# Fitting a helical minibinder to a nucleotidyltransferase domain protein

The site on this nucleotidyltransferase domain protein, from the Terrabacteria group, posed a mixed chemical problem. Exposed leucines and aromatic rings lay beside charged side chains and polar backbone groups, so a binder had to cover greasy surface while leaving polar atoms with partners.

Target sequence: MGYRMPDLAKRAMELNSELNRIVGILKARDVDKVILFGSLVDGRVGSTSDIDLIIVDNTDKRFLDRLGDIYSAVQPRVATDLLVYTPDELERLVEESSFVREAVLRGRVVYEKDS

Starting binder, 69 residues long: PSEEYKEVYQKYLNAKFFNRSIILEMKIELEIMKDEEQKKEYEELKKANEEKKELIKELEEELEELKNQ

Here is the predicted structure of the unmutated complex.
């Protein structure tokens, strides 16, 4: 019995459908910006790919409270990594963290509100 | 599956994915940690991580119980 290849086209459709659903919820919650990073950015999806988002939100809440609010609203159906930063925090992290800097530089802005 | 099972399963997924995000932030905080305030933030994340692990275990047990109904 040989190894069976995953249905990568179906996985990519599932991830993109879920991304669209999540972005719609985030837009309704009036976040400032959503940046997609990781493997989904260029459409090269493997069987273990997930949705990775940096969400920019101008809030006074603490990180864990922001994350709790977002997970309660989104209720993701696939593996997700969500990082919720204020604009000032993101500006600082781009300077201080190679991980965050690369995620922003190689990522794709999938939503940004006007003004 | 029952409506109760579906509801508990989504709570389980939320806990798992929330915990993944906590772990990712912990890695970022370790990369940039410079002072006592940042150490305090890291310890808060660590505590939240342990709480989510325990919640995940509880939800796994609940799912197994509901599966046997």
């Amino acid at each position: 019995m040989g190894y069976r290849m995953p249905d990568l086209a179906k996985r990519a459709m599932e991830l993109n459908s879920e991304l669209n659903r999540i972005v719609g919820i985030l837009k309704a919650r009036d976040v400032d910006k959503v940046i997609l990073f990781g493997s989904l950015v260029d459409g090269r999806v493997g069987s273990t790919s997930d949705i990775d988002l940096i969400i920019v939100d101008n809030t006074d809440k603490r990180f864990l409270d922001r994350l709790g609010d977002i997970y309660s609203a989104v209720q993701p159906r696939v593996a997700t990594d969500l990082l919720v930063y204020t604009p000032d925090e993101l500006e600082r992290l781009v300077e201080e963290s190679s991980f965050v800097r690369e995620a922003v530089l190689r990522g794709r802005v999938v939503y940004e509100k006007d003004s | 599956p029952s409506e109760e099972y579906k509801e508990v399963y989504q709570k389980y997924l939320n806990a798992k994915f929330f915990n993944r995000s906590i772990i990712l932030e912990m890695k970022i905080e370790l990369e940039i940690m410079k002072d006592e305030e940042q150490k305090k933030e890291y310890e808060e994340l660590k505590k939240a991580n342990e709480e989510k692990k325990e919640l995940i275990k509880e939800l796994e047990e609940e799912l197994e119980e509901l599966k046997n109904q």

All structures and changes in binding described here were predicted by computer, and none was observed in an experiment. Each step mutated the baseline, meaning the best binder found up to that point, and was judged against it.

## 1. Leu13→Ile and Leu45→Gln

Leu13, on the binder's first helix, rested against target Arg77, while Leu45, on the second, met target Phe63 and Leu64. With both mutated, the modelled interaction got weaker. Ile13 only grazed target Pro76, Gln45 held no lasting contact, and binder Gln10 and Asn14 each lost hydrogen bonding to the target backbone. Removing a hydrophobic partner from a hydrophobic patch was a plausible cost, though either mutation could have been responsible.

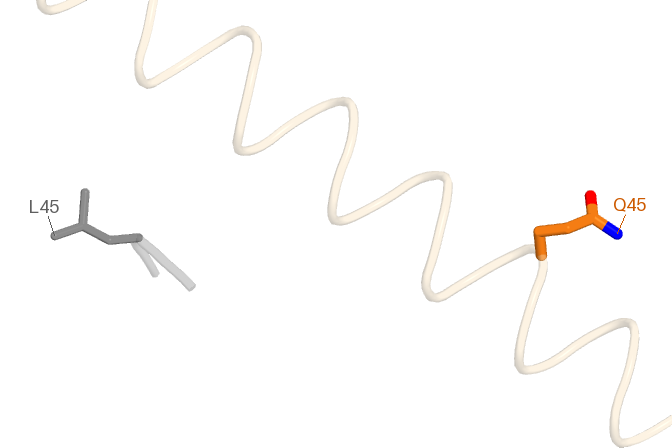
Leu45→Gln is shown with the old binder overlaid on the new pose and no target residue near enough to draw; close-ups use gray for old side chains, orange for new ones and blue for the target. Throughout, dashed lines are the polar contacts of just the one model drawn; the discussion ignores those that don't recur across predictions.

## 2. Phe18→Leu and Ser21→Leu

In the first helix, Phe18 covered target Leu67, Gly68 and Tyr71. Ser21 touched target Leu67 and hydrogen-bonded to Tyr71 and the Leu82 backbone. This pair made the modelled interaction far weaker. Leu21 reached more target residues but could not form the serine's bonds, Leu18 lost Gly68, and the backbone of binder Phe17 lost its bond to Tyr71. Added bulk probably disrupted a close-fitting polar arrangement.

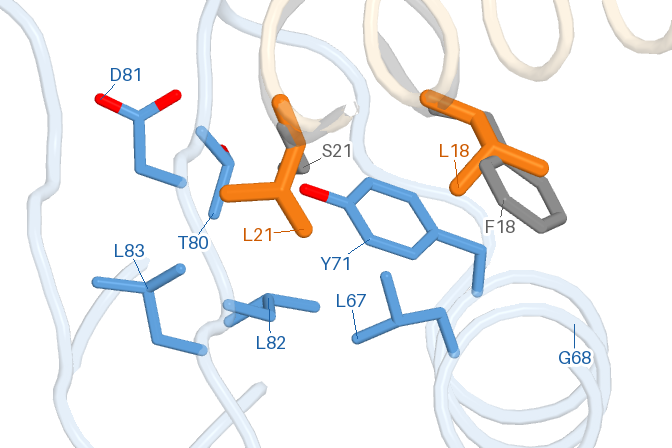
Ser21→Leu and Phe18→Leu appear with target Leu67, Gly68, Tyr71 and Thr80 through Leu83.

## 3. Glu25→Asp and Ile28→Leu

Farther along that helix, Glu25 touched target Phe63 and hydrogen-bonded to Tyr85, and Ile28 nestled among target Leu83, Phe99 and Val100. The modelled interaction became much weaker. The binder could no longer be placed reliably, so no contacts were available to explain the loss or divide it between the mutations.

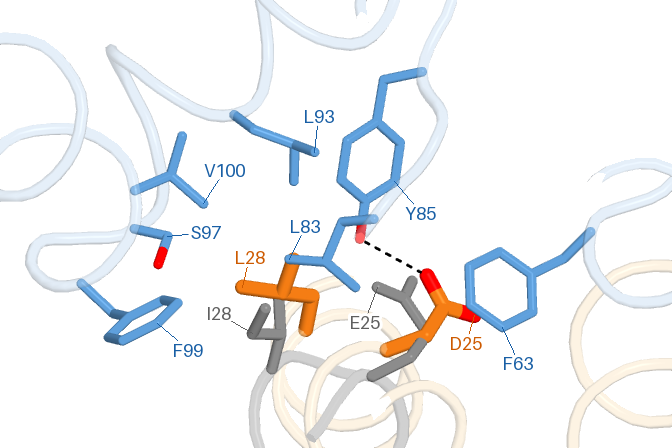
Ile28→Leu and Glu25→Asp are drawn with target residues including Phe63, Leu83, Tyr85, Phe99 and Val100.

## 4. Glu25→Lys and Asn68→Asp

This step reversed the charge of Glu25, the partner of target Phe63 and Tyr85, and altered Asn68, which lay outside the interface at the end of the second helix. The modelled interaction grew stronger, and both mutations entered the baseline. Lys25 still leaned on Phe63 but did not bond to Tyr85, Asp68 made no steady contact, and binder Ser21 gained packing against target Tyr71. The Tyr85 bond thus seemed dispensable. Lysine's long hydrocarbon stem may have suited Phe63, but neither mutation was tested alone.

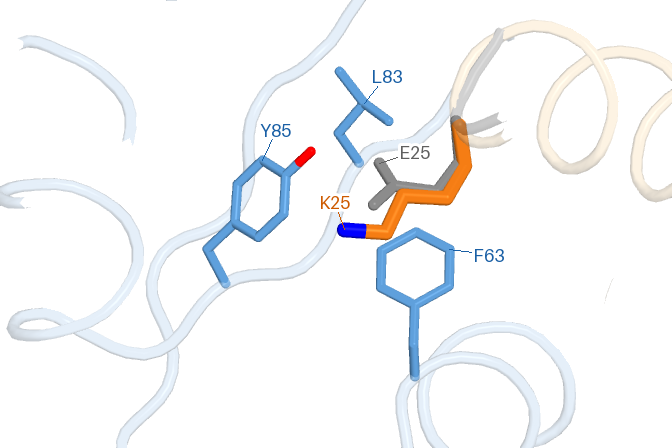
Glu25→Lys is shown beside target Phe63, Leu83 and Tyr85.

## 5. Leu13→Asp

In this baseline, Leu13 only brushed target Pro76 and Arg77. Aspartate weakened the modelled interaction. It found no stable partner despite the nearby arginine, and binder Gln10 lost its hold on target Gln75 and Pro76. Leucine may have helped seat this part of the helix against the target loop.

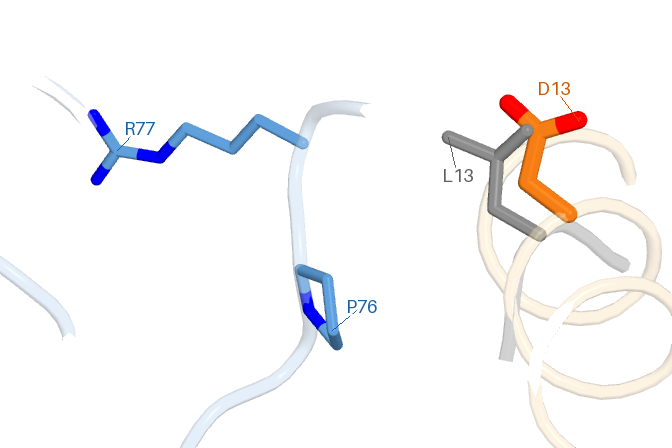
Leu13→Asp appears with target Pro76 and Arg77.

## 6. Ile22→Leu and Glu31→Asp

Ile22 touched target Leu64, and Glu31, late in the first helix, hydrogen-bonded to target Ser97 and Ser98. The result was a weaker modelled interaction. Leu22 merely skimmed target Leu64 and Leu67, Asp31 lost the serines, and binder Ser21 stopped packing against target Tyr71. Aspartate, one methylene shorter, probably lacked the reach, although Leu22 may have shared the cost.

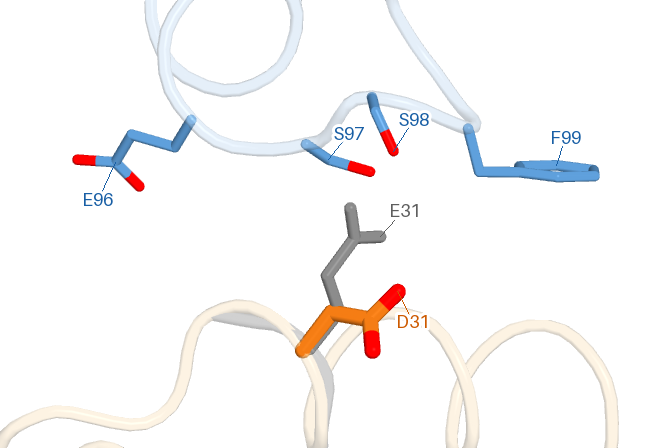
Glu31→Asp is drawn with target Glu96, Ser97, Ser98 and Phe99.

## 7. Phe17→Trp and Glu41→Gln

Phe17, in the first helix, lay against target Tyr71, Pro76, Val78 and Ala79, while Glu41, in the second, just reached target Phe63. The modelled interaction got weaker. Trp17 kept the same partners and Gln41 lost only that marginal touch, so the contacts offered little explanation.

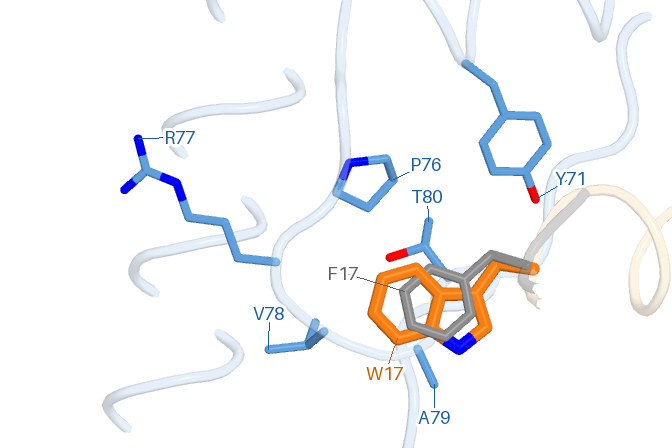
Phe17→Trp is shown with target Tyr71 and Pro76 through Thr80.

## 8. Gln38→Lys

Gln38, on the second helix, had no lasting contact with the target. Lysine there left the modelled interaction weaker. It too lacked a partner, though binder Ser21 lost its packing against target Tyr71. A longer-range effect of the positive charge was possible, but no direct contact accounted for the result.

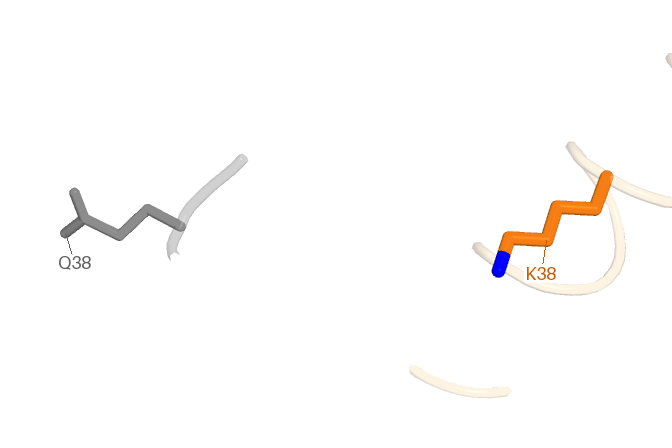
Gln38→Lys is shown with the old binder overlaid on the new pose and no target residue within drawing range.

## 9. Glu62→Leu

Glu62 sat late in the second helix, also without a target partner. The modelled interaction strengthened, and Leu62 joined the baseline. The contacts were unchanged and did not explain the gain; an effect on the binder's own fold or charge was conceivable.

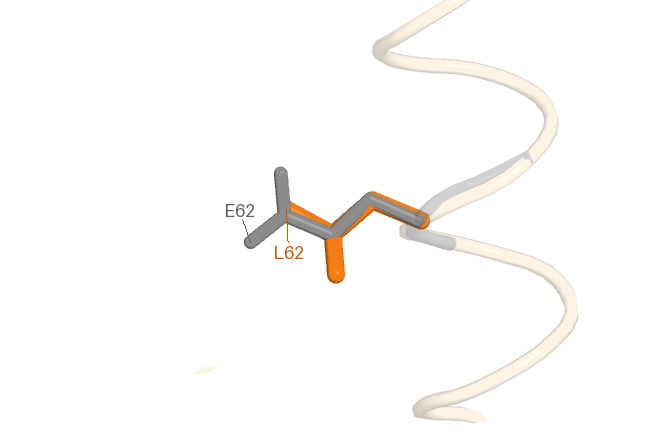
Glu62→Leu appears with no target residue close enough to draw.

## 10. Phe17→Tyr and Phe18→Met

These adjacent rings shared target Tyr71, with Phe17 also meeting the Pro76 loop and Phe18 covering target Leu67 and Gly68. Mutating them gave a weaker modelled interaction. Both replacements kept the same partners, leaving the cause unclear. Burying a hydroxyl or ordering a flexible methionine might have carried a cost.

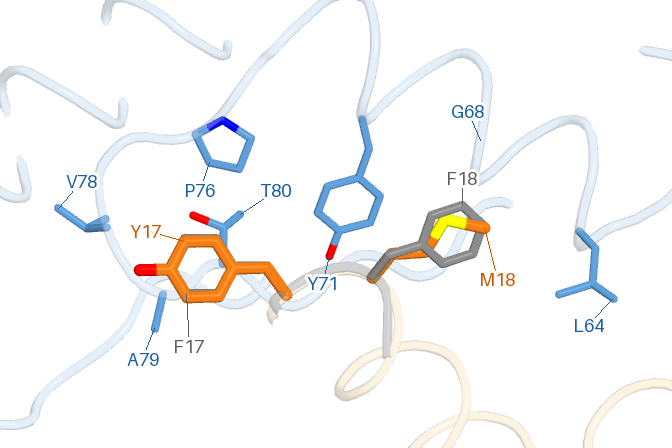
Phe17→Tyr and Phe18→Met are drawn with target residues including Gly68, Tyr71, Pro76, Val78 and Ala79.

## 11. Leu13→Ala and Glu31→Gln

Leu13 lightly touched target Pro76 and Arg77, while Glu31 bonded to target Ser97 and Ser98 at the site's other end. The modelled interaction came out far weaker. Neither new residue held a contact, and binder Gln10, Asn14 and Glu44 lost contacts with target Gln75, Tyr71 and Leu64, respectively. Glutamine matches glutamate in length, so its loss of the serines suggested that they needed a carboxylate. Loosening both ends together may have explained the large drop.

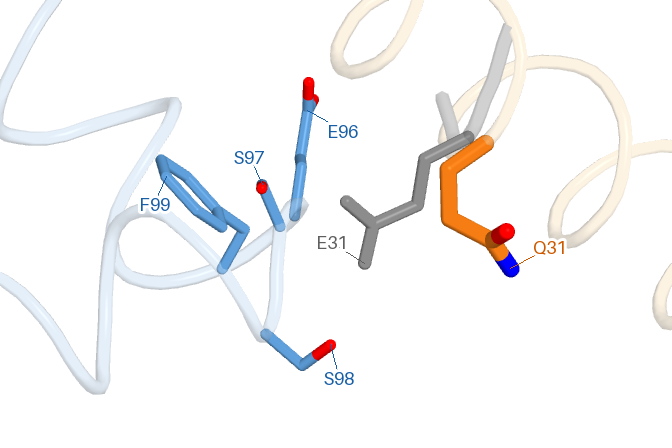
Glu31→Gln is shown beside target Glu96 through Phe99.

## 12. Asn14→Thr

Asn14, in the first helix, hydrogen-bonded to the backbone of target Tyr71. The modelled interaction was essentially unchanged, and the baseline kept asparagine. Thr14 rested against Tyr71 instead, apparently trading a hydrogen bond for packing of similar worth.

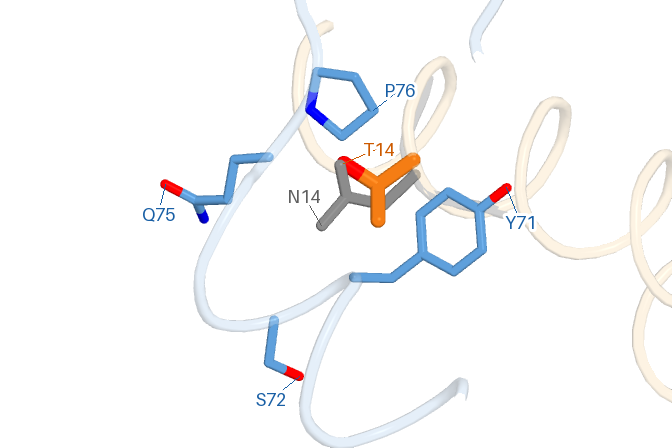
Asn14→Thr appears with target Tyr71, Ser72, Gln75 and Pro76.

## 13. Ser21→Met and Ile28→Asn

Ser21 bonded to target Tyr71 and the Leu82 backbone, and Ile28 met target Leu83, Phe99 and Val100. A much weaker modelled interaction followed. Like leucine earlier, Met21 spread across more surface while the serine's bonds and binder Phe17's backbone bond disappeared. Asn28 retained only Phe99, and binder Leu24 lost target Leu83 and Phe99. Crowding a polar spot and putting an amide in a greasy one could both have hurt.

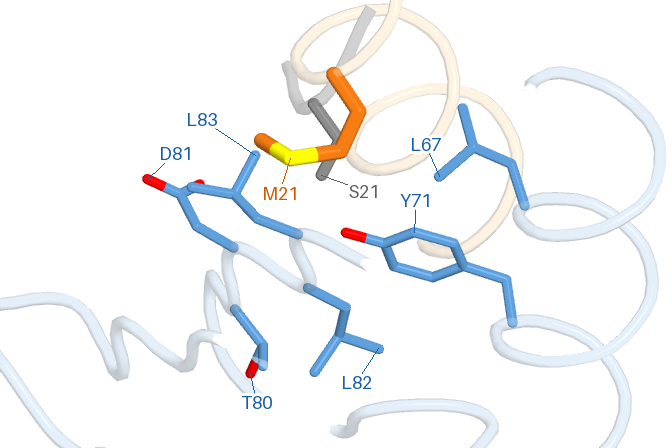
Ser21→Met is drawn with target Leu67, Tyr71 and Thr80 through Leu83.

## 14. Phe17→Gln and Arg20→Leu

Phe17 lay against target Tyr71 and the Pro76 loop, and Arg20, a turn away, formed salt bridges with target Asp50 and Asp81. The modelled interaction weakened sharply. Gln17 gained a bond to the backbone of target Val78, but Leu20 only grazed target Thr48 and Asp81, and binder Gln10 and Asn14 lost their bonds to the target backbone. Losing the salt bridges was a likely cost, inseparable here from losing the ring.

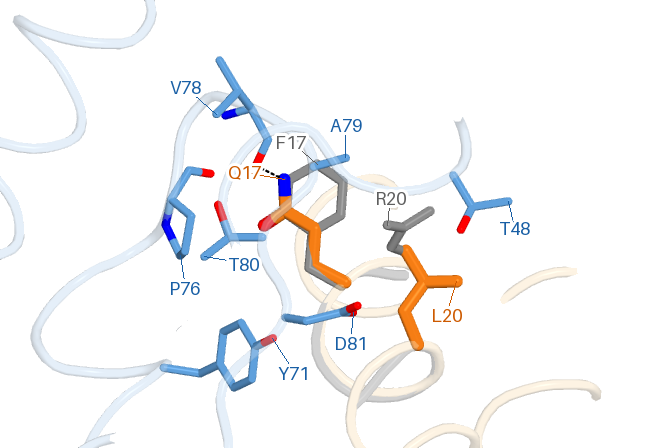
Phe17→Gln and Arg20→Leu are shown with target residues including Thr48, Tyr71, Pro76, Val78 and Asp81.

## 15. Asn14→Thr and Gln38→Asp

Asn14 still bonded to the backbone of target Tyr71, and Gln38 still had no steady partner. Together the mutations made the modelled interaction stronger, and both were kept. Thr14 again lay against Tyr71, while Asp38 made no lasting contact. Because Thr14 alone had been neutral, the gain pointed to Asp38 or to the combination. Lysine at this position had done the opposite, consistent with a longer-range preference for negative charge.

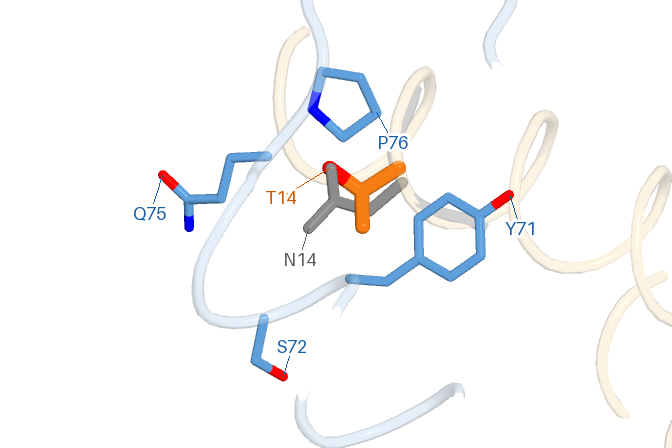
Asn14→Thr is drawn beside target Tyr71, Ser72, Gln75 and Pro76.

## 16. Ile28→Val

Ile28 remained against target Leu83, Phe99 and Val100. With valine, the modelled interaction stayed about the same, and the baseline retained isoleucine. Val28 lost Leu83 but kept the others, suggesting that a smaller branched hydrophobe sufficed.

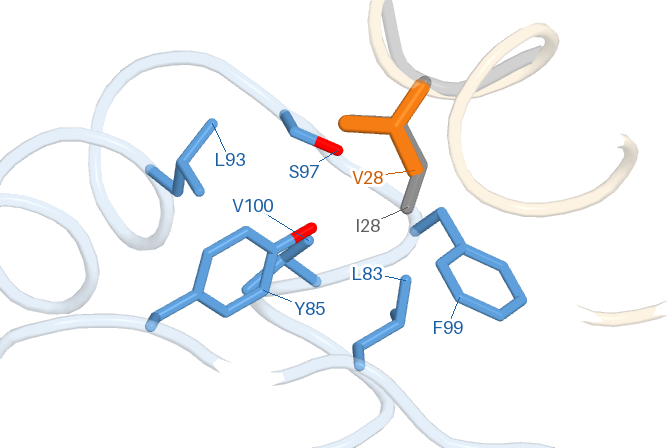
Ile28→Val appears with target residues including Leu83, Tyr85, Phe99 and Val100.

## The final design and what the target wanted

The best design came from step 15 and carried Asn14→Thr, Glu25→Lys, Gln38→Asp, Glu62→Leu and Asn68→Asp. Its modelled interaction was far stronger than the starting binder's.

Final sequence: PSEEYKEVYQKYLTAKFFNRSIILKMKIELEIMKDEEDKKEYEELKKANEEKKELIKELEELLEELKDQ

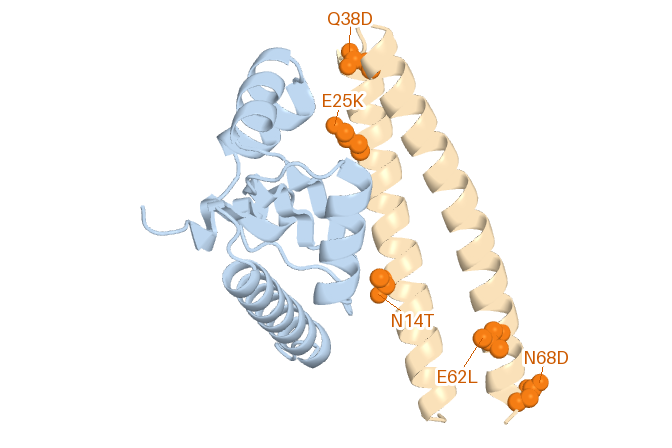
The final complex is shown with the target in pale blue, the binder in pale orange and the mutated side chains as orange spheres.

The predictions favored a first helix that combined hydrophobic cover with well-placed polar groups. Phenylalanines at binder positions 17 and 18 met target Tyr71, while Leu24 and an isoleucine or valine at 28 covered the patch around target Phe99. Binder Ile22, with Leu45 and Ala48 from the second helix, covered target Leu64.

The favored polar anchors were Gln10 for the target's Gln75 and Pro76 backbone, Arg20 for its Asp50 and Asp81, a small Ser21 for its Tyr71 and Leu82, and a long, charged Glu31 for its Ser97 and Ser98. Leucine was preferred at binder position 13, and Asp38 and Leu62 appeared to help without steady target contact.

The predictions argued against bulk at 21, polar replacements at 17, 28 or 45, removing the charge at 20, shortening or neutralizing Glu31, and lysine at 38. Most of these cautions came from paired mutations, so each position's share remained an inference.